# Reshaping a minibinder against a Halobacteriales acyl dehydratase

Our target is an acyl dehydratase from Halobacteriales, possibly one domain of it: MFVHDSYGAVTTGERVQLWSYELTGEGIRSFAERYDPQGFHLSDNPDGPFGGLVASGWQTAAVTMRLLVEGYLQEAHTVGSLGLDGLRWPEPVRPGDRLSATLTLGEKEPFDEGRGLVHQEIETHNQDDEQVLWVDALTLYPREP

Our starting binder has 63 residues: SFRLLDNPELAARLVAASREILEHDDDPAARTIARRLAEAIESGDQQDANVGYEPYVRLMARR

The two are predicted to dock like this:
Amino acid sequence: MFVHDSYGAVTTGERVQLWSYELTGEGIRSFAERYDPQGFHLSDNPDGPFGGLVASGWQTAAVTMRLLVEGYLQEAHTVGSLGLDGLRWPEPVRPGDRLSATLTLGEKEPFDEGRGLVHQEIETHNQDDEQVLWVDALTLYPREP
Amino acid sequence: SFRLLDNPELAARLVAASREILEHDDDPAARTIARRLAEAIESGDQQDANVGYEPYVRLMARR
Repeated sequence: MFVHDSYGAVTTGERVQLWSYELTGEGIRSFAERYDPQGFHLSDNPDGPFGGLVASGWQTAAVTMRLLVEGYLQEAHTVGSLGLDGLRWPEPVRPGDRLSATLTLGEKEPFDEGRGLVHQEIETHNQDDEQVLWVDALTLYPREP
Repeated sequence: SFRLLDNPELAARLVAASREILEHDDDPAARTIARRLAEAIESGDQQDANVGYEPYVRLMARR
């Protein structure tokens, strides 16, 4: 159990299991039409480079962000983001895939008088335990609750 | 190892408690935990039901 209301309350190596989310073909196409309208994100073409419809990597990141909000950020006290140190999409996401995520609280470093920086490492896997996303998010926590 | 849905009495109590939270609590974290836990139990989703138990216990410890 965690109570992450400050930078000092975060322990490096601590892990939080997050919820799951199922992607549908309709959801994949809808996201792609708005944000990433490449052919292999819009139609299920067996002769395409992925052998069928795959989700945009940006959708996988958005779903991962939703899981982080639901399972962690609504309870934690964070005060900003500096972006990402890394983002990887090791395996594609396909219609019907069920994504689960795990947060690992990574390295900590001072930032300024009122805030500390914590690396939020997130791994997202499908139902076959294949990794579909890795991200290292740079998140600011207040030094005092 | 932990399988919340193999305990139907506990599962039923958690759904009832979750409905009370959704009816009366405006805290976004409380509402998210209650919604996700009740959805998982009612749909037979063992994985998400198990994931939701610790957040629920944590929520109750704060009250």

The target's site has a strand side, with Q17 through S20, R98, S100 and A101, and a helical side, with R66, L67, E70, G71, Q74 and E75. Its N-terminal M1 and F2 complete the surface, which the binder meets mainly with helices 2 and 3. Every structure and every effect on binding here is computed, not measured.

## D48M

We begin with D to M at position 48, and this variant is predicted to bind far worse. The binder's D48, on helix 3, rests against the target's W19 and S20, hydrogen-bonds to the backbone and side chain of S20, and forms a salt bridge with R98. With methionine, no reliable pose emerges, probably because a greasy side chain cannot replace those polar bonds.

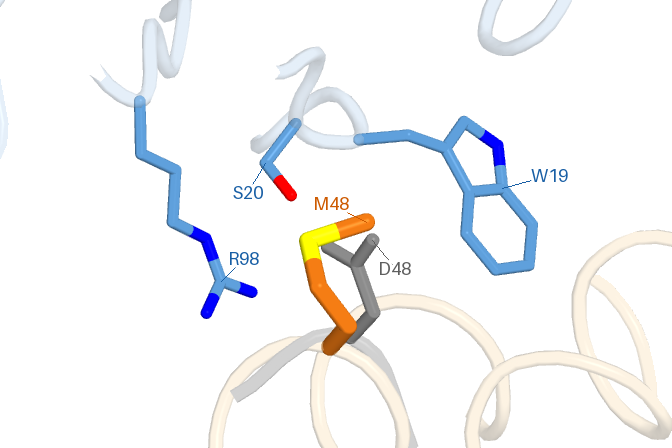
D48M overlaid on the earlier pose, with the old side chain gray, the new one orange, and target W19, S20 and R98 blue. Each close-up shows one of several predicted models, with close polar atoms joined by dashes; the text follows the consensus of the predictions, so the two can differ.

## H24N and Q46R

Next come H to N at position 24 and Q to R at position 46: probably a large impairment. Neither original residue, on helices 1 and 3 respectively, keeps contact with the target. The binder's placement still becomes uncertain, and the contacts don't say why.

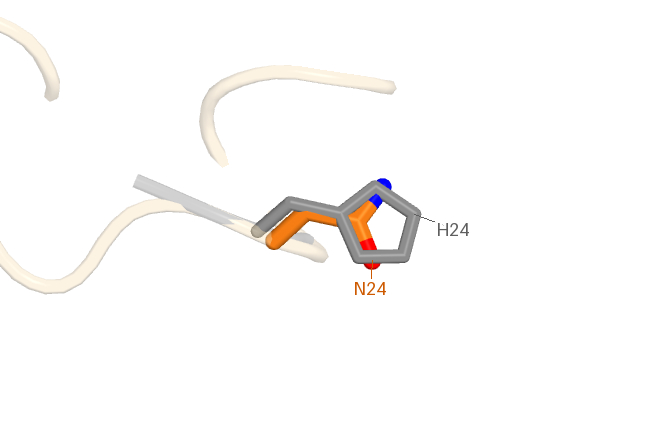
H24N overlaid on the earlier pose, with no target residue near enough to draw.

## A29P, L37H and D48A

This round takes A to P at position 29, L to H at position 37 and D to A at position 48. Computationally, it compares very unfavorably with the running best, with no dependable pose. On helix 2, A29 lay against the target's Q74 and L37 grazed W19. Proline may disturb that helix, and alanine lacks D48's carboxylate, but we cannot separate the effects.

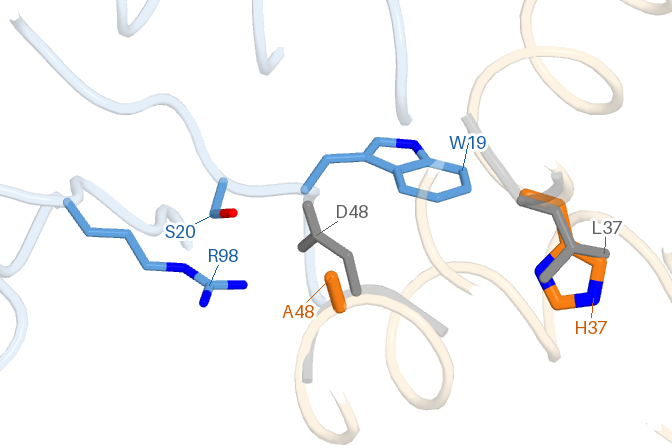
D48A and L37H overlaid on the earlier pose, beside target W19, S20 and R98.

## D45E and E54D

With D to E at position 45 and E to D at position 54, predicted binding is much worse. The binder's loop residue D45 paired with the target's R98, while E54, on helix 3, touched M1 and hydrogen-bonded to its backbone. Both charges survive, yet no clear pose does, so side-chain length may matter at one or both positions.

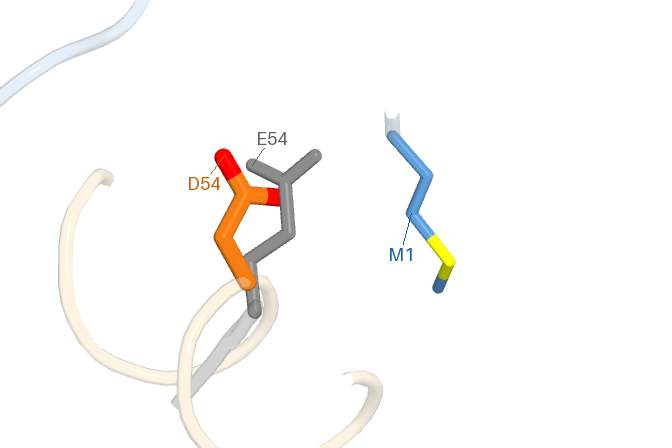
E54D overlaid on the earlier pose, beside target M1.

## V57R

Now V to R at position 57: a probable improvement. Valine, on helix 3, leaned on the target's M1, whereas arginine makes no lasting contact. The binder's Q47 gains a hydrogen bond to R98, and its E54 loses the one to M1. Arginine may suit a largely acidic target, though the contacts offer no clear explanation. We carry R57 forward.

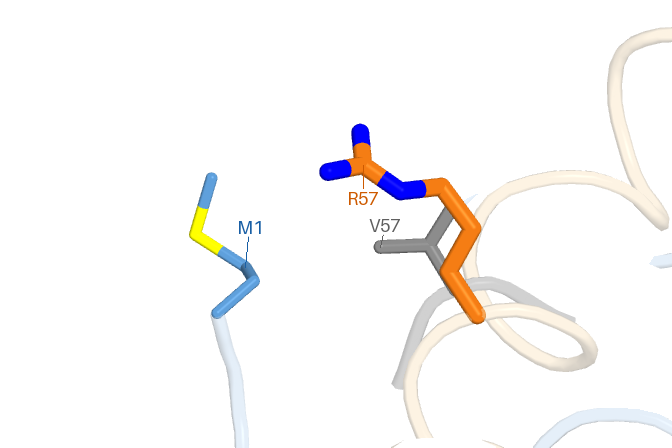
V57R beside target M1.

## P28S, D48E and E54D

We try P to S at position 28, D to E at position 48 and E to D at position 54. In the computation, this binder falls far below the running best and has no trustworthy pose. P28, on helix 2, only brushed the target's Q74, and E54 lay against M1. Glutamate keeps D48's charge but may be too long for the S20 bonds, although the other mutations could be responsible.

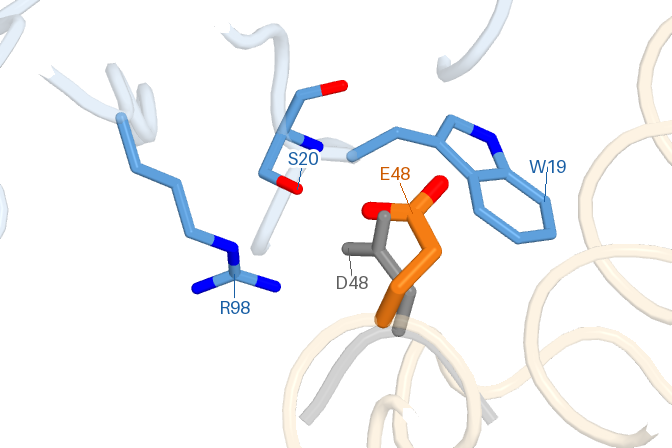
D48E overlaid on the earlier pose, beside target W19, S20 and R98.

## A29G and R58K

The variant with A to G at position 29 and R to K at position 58 is expected to bind much worse. Alanine sat against the target's Q74, while glycine merely skims Q74 and E75. On helix 3, lysine touches M1 but gives up arginine's F2 contact and E75 salt bridge. The binder's D27 also ends up near the like-charged E75, and the bond from Q47 to R98 disappears. A looser hold around Q74 and E75 is a plausible cause.

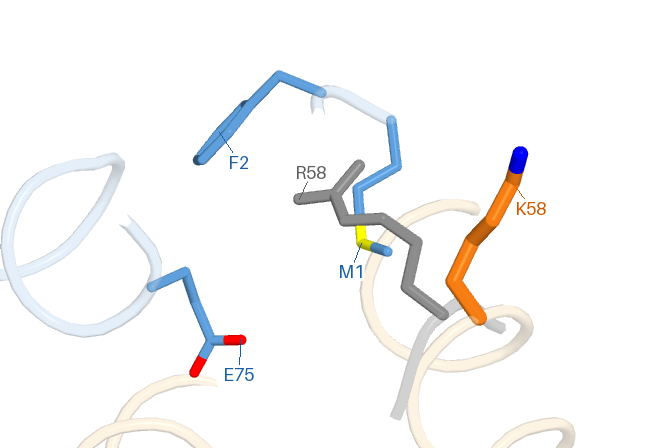
R58K beside target M1, F2 and E75.

## I33M, R35Q and G52S

Here we have I to M at position 33, R to Q at position 35 and G to S at position 52: a steep predicted impairment, with no settled pose. I33 grazed the target's W19 and E75, and G52 grazed W19, so changing either might crowd the tryptophan. Glutamine on helix 2 removes a like charge near the target's R66, but also sacrifices R35's salt bridge with E70.

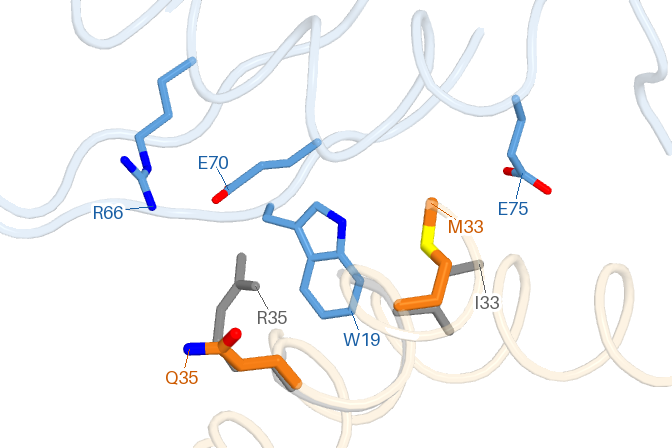
I33M and R35Q overlaid on the earlier pose, beside target W19, R66, E70 and E75.

## D45A, D48R and E54D

Take D to A at position 45, D to R at position 48 and E to D at position 54. Modelled binding is far poorer than for the running best, and the pose is unresolved. The target's R98 loses its acidic partners and would face another arginine, a likely source of repulsion. The shorter acid near M1 may contribute too.

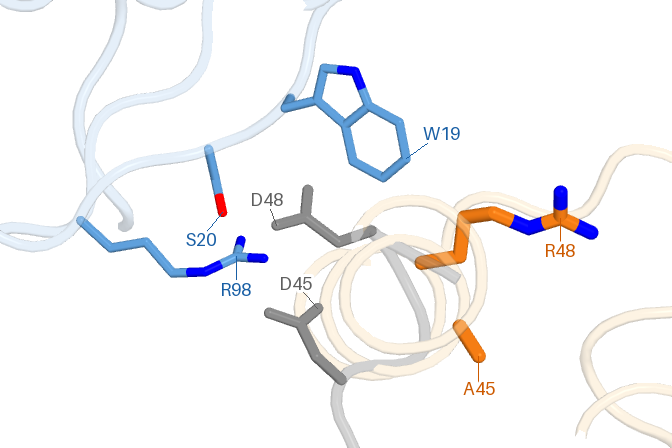
D48R and D45A overlaid on the earlier pose, beside target W19, S20 and R98.

## A38V

The variant with A to V at position 38 is predicted to bind far worse. A38, on helix 2, has no stable target contact, so the interface doesn't explain why the pose becomes unreliable. Branched valine suits helices less well than alanine and might disturb the binder's own fold.

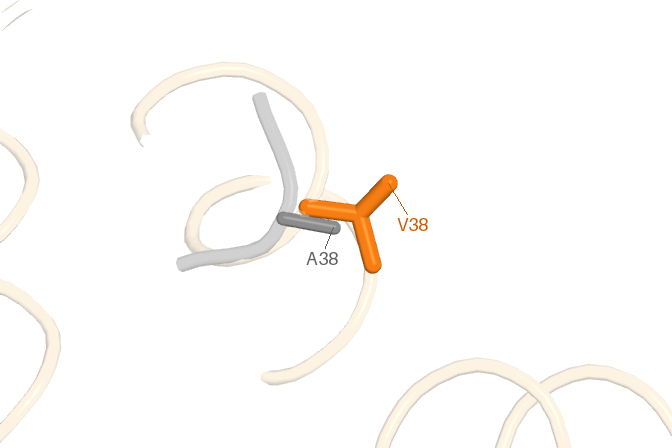
A38V, with no target residue near enough to draw.

## R36W and D48H

Then R to W at position 36 and D to H at position 48: probably a severe impairment, with no credible pose. From helix 2, R36 lay against the target's W19, hydrogen-bonded to the S20 backbone and paired with E70. Since D48 also held S20, these bulkier rings plausibly undo the polar network from both sides.

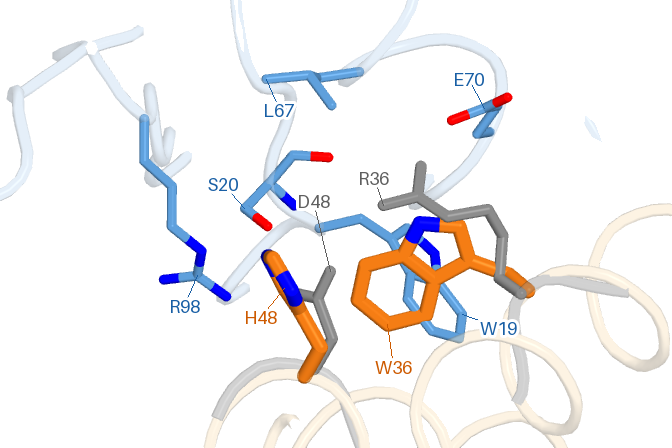
R36W and D48H overlaid on the earlier pose, beside target W19, S20, L67, E70 and R98.

## V51I, E54W and R58A

On helix 3 we change V to I at position 51, E to W at position 54 and R to A at position 58. Computationally, the result trails the running best by a wide margin and finds no firm pose. V51 nestled against the target's Q17, L18 and W19, where extra bulk may not fit. Tryptophan enlarges the residue facing M1, and alanine cannot supply R58's reach to F2 and E75.

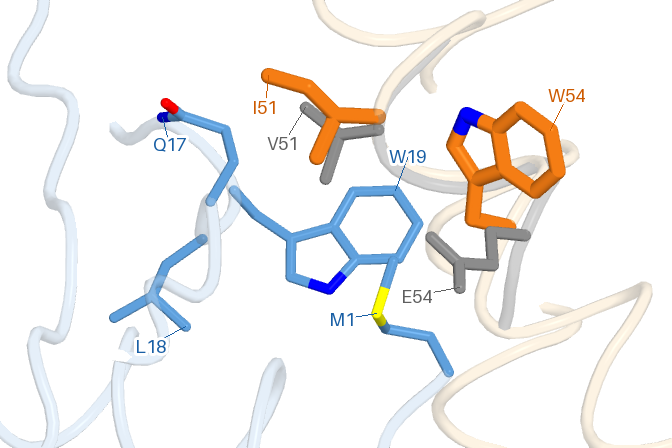
E54W and V51I overlaid on the earlier pose, beside target M1, Q17, L18 and W19.

## T32I, L37H and D48Y

With T to I at position 32, L to H at position 37 and D to Y at position 48, the binder is expected to bind much worse. T32, on helix 2, touched the target's E70 and hydrogen-bonded to Q74, which isoleucine's side chain cannot do. Histidine puts a polar ring near W19, and tyrosine removes the charge facing R98. Any of these could explain why no convincing pose remains.

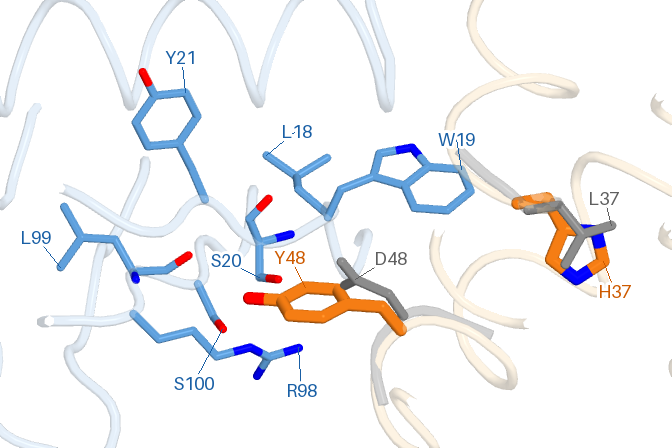
D48Y and L37H overlaid on the earlier pose, among target L18 through Y21 and R98 through S100.

## R13E, Q47R and P55L

Now R to E at position 13, Q to R at position 47 and P to L at position 55: a probable improvement. Position 13, on helix 1, stays clear of the target. On helix 3, arginine trades glutamine's hydrogen bonds with R98 and S100 for one to the L18 backbone. Leucine packs against W19, where proline only brushed E75.

That hydrophobic contact, and a helix freed of proline, may outweigh the costs: the binder's V51 leaves Q17, its R58 loses the E75 bridge, and its R36 nears the like-charged R98. We keep all three mutations without being able to credit any one.

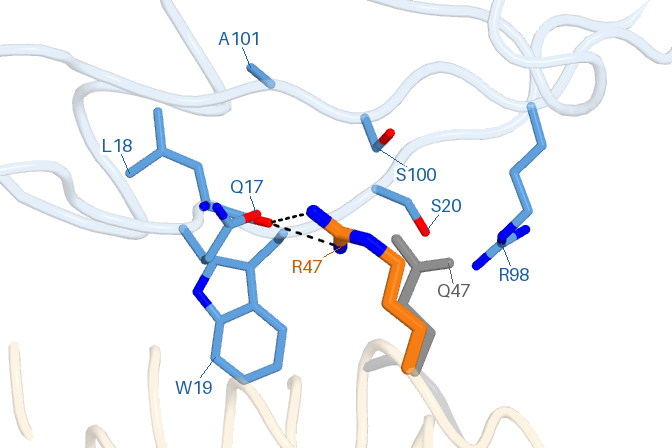
Q47R among target Q17 through S20, R98, S100 and A101.

## D27E and S43A

With D to E at position 27 and S to A at position 43, computed binding compares favorably with the running best. Neither original residue held the target. The new loop glutamate approaches the target's E75, hardly an attraction, and the alanine on helix 2 makes no steady contact. The benefit may be indirect, since the binder's R47 adds hydrogen bonds to Q17 and the A101 backbone, and V51 returns to Q17. Both mutations stay.

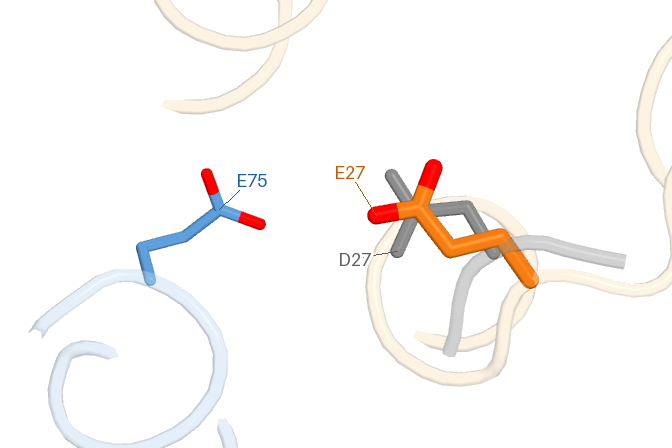
D27E beside target E75.

## R47E and L55I

The variant with R to E at position 47 and L to I at position 55 is predicted to bind far worse. Glutamate forms a salt bridge with the target's R98 but forfeits arginine's bonds to Q17, L18 and A101. Isoleucine keeps W19 and loses G71. The binder's R58 shifts from the F2 backbone to that of G71, R57 meets M1, R62 meets E75, and some like-charge pairings ease. Apparently these gains cannot repay the lost bonds and packing.

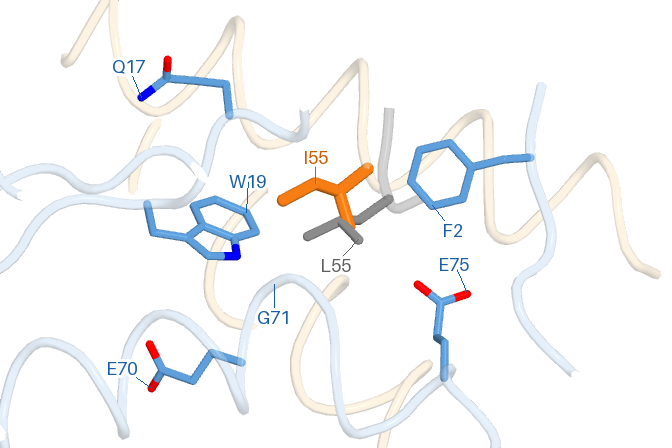
L55I among target F2, Q17, W19, E70, G71 and E75.

## P28E and E54W

We try P to E at position 28 and E to W at position 54: probably a large impairment. Position 28 still only skims the target's Q74. Tryptophan packs against M1 more than glutamate did, and the binder's R36 moves away from R98. These seemingly helpful changes don't explain the outcome.

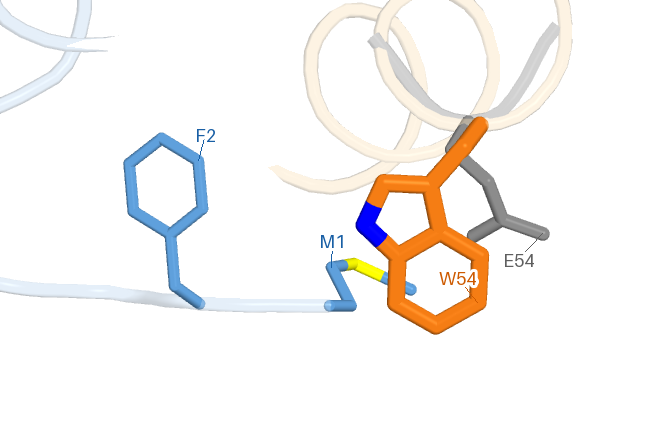
E54W beside target M1 and F2.

## What this target wants

The best design carries R13E, D27E, S43A, Q47R, P55L and V57R, and has a confidently modelled interface and far better predicted binding than the start: SFRLLDNPELAAELVAASREILEHDDEPAARTIARRLAEAIEAGDQRDANVGYELYRRLMARR

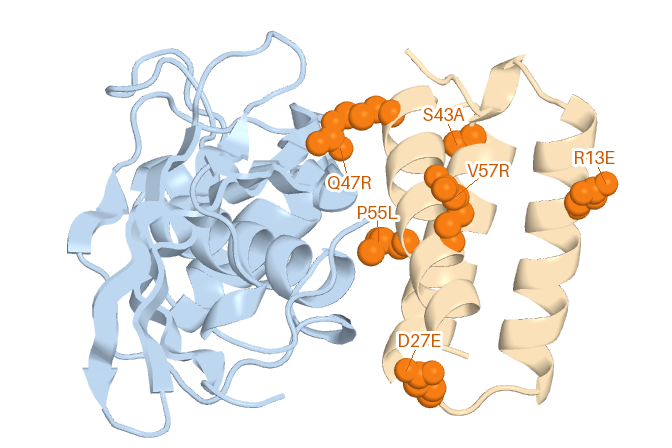
The final complex, with the target pale blue, the binder pale orange and the changed side chains as orange spheres.

The predictions favor a short acid at binder position 48, bonding to the target's S20 and R98, with D45 alongside. Every variant replacing D48 fares far worse, though only methionine is tested alone. They also favor a long hydrogen-bond donor, arginine, at 47 for Q17 and the L18 and A101 backbones, and aliphatic V51 and L55 against W19.

On the helical side, the favored binder offers small A29 and polar T32 to Q74, R35 and R36 to E70, and R58 and R62 to E75. R36 also reaches W19 and S20, while R58, its salt bridge present again in this model, also holds M1 and F2. Arginine is preferred to valine at 57, despite making no steady contact.

The predictions argue against replacing D48 and against valine at 38. More tentatively, because the mutations come in groups, they discourage removing the interface arginines or putting aspartate or tryptophan at 54. Against this target, keeping a charge or adding a contact does not by itself preserve predicted binding.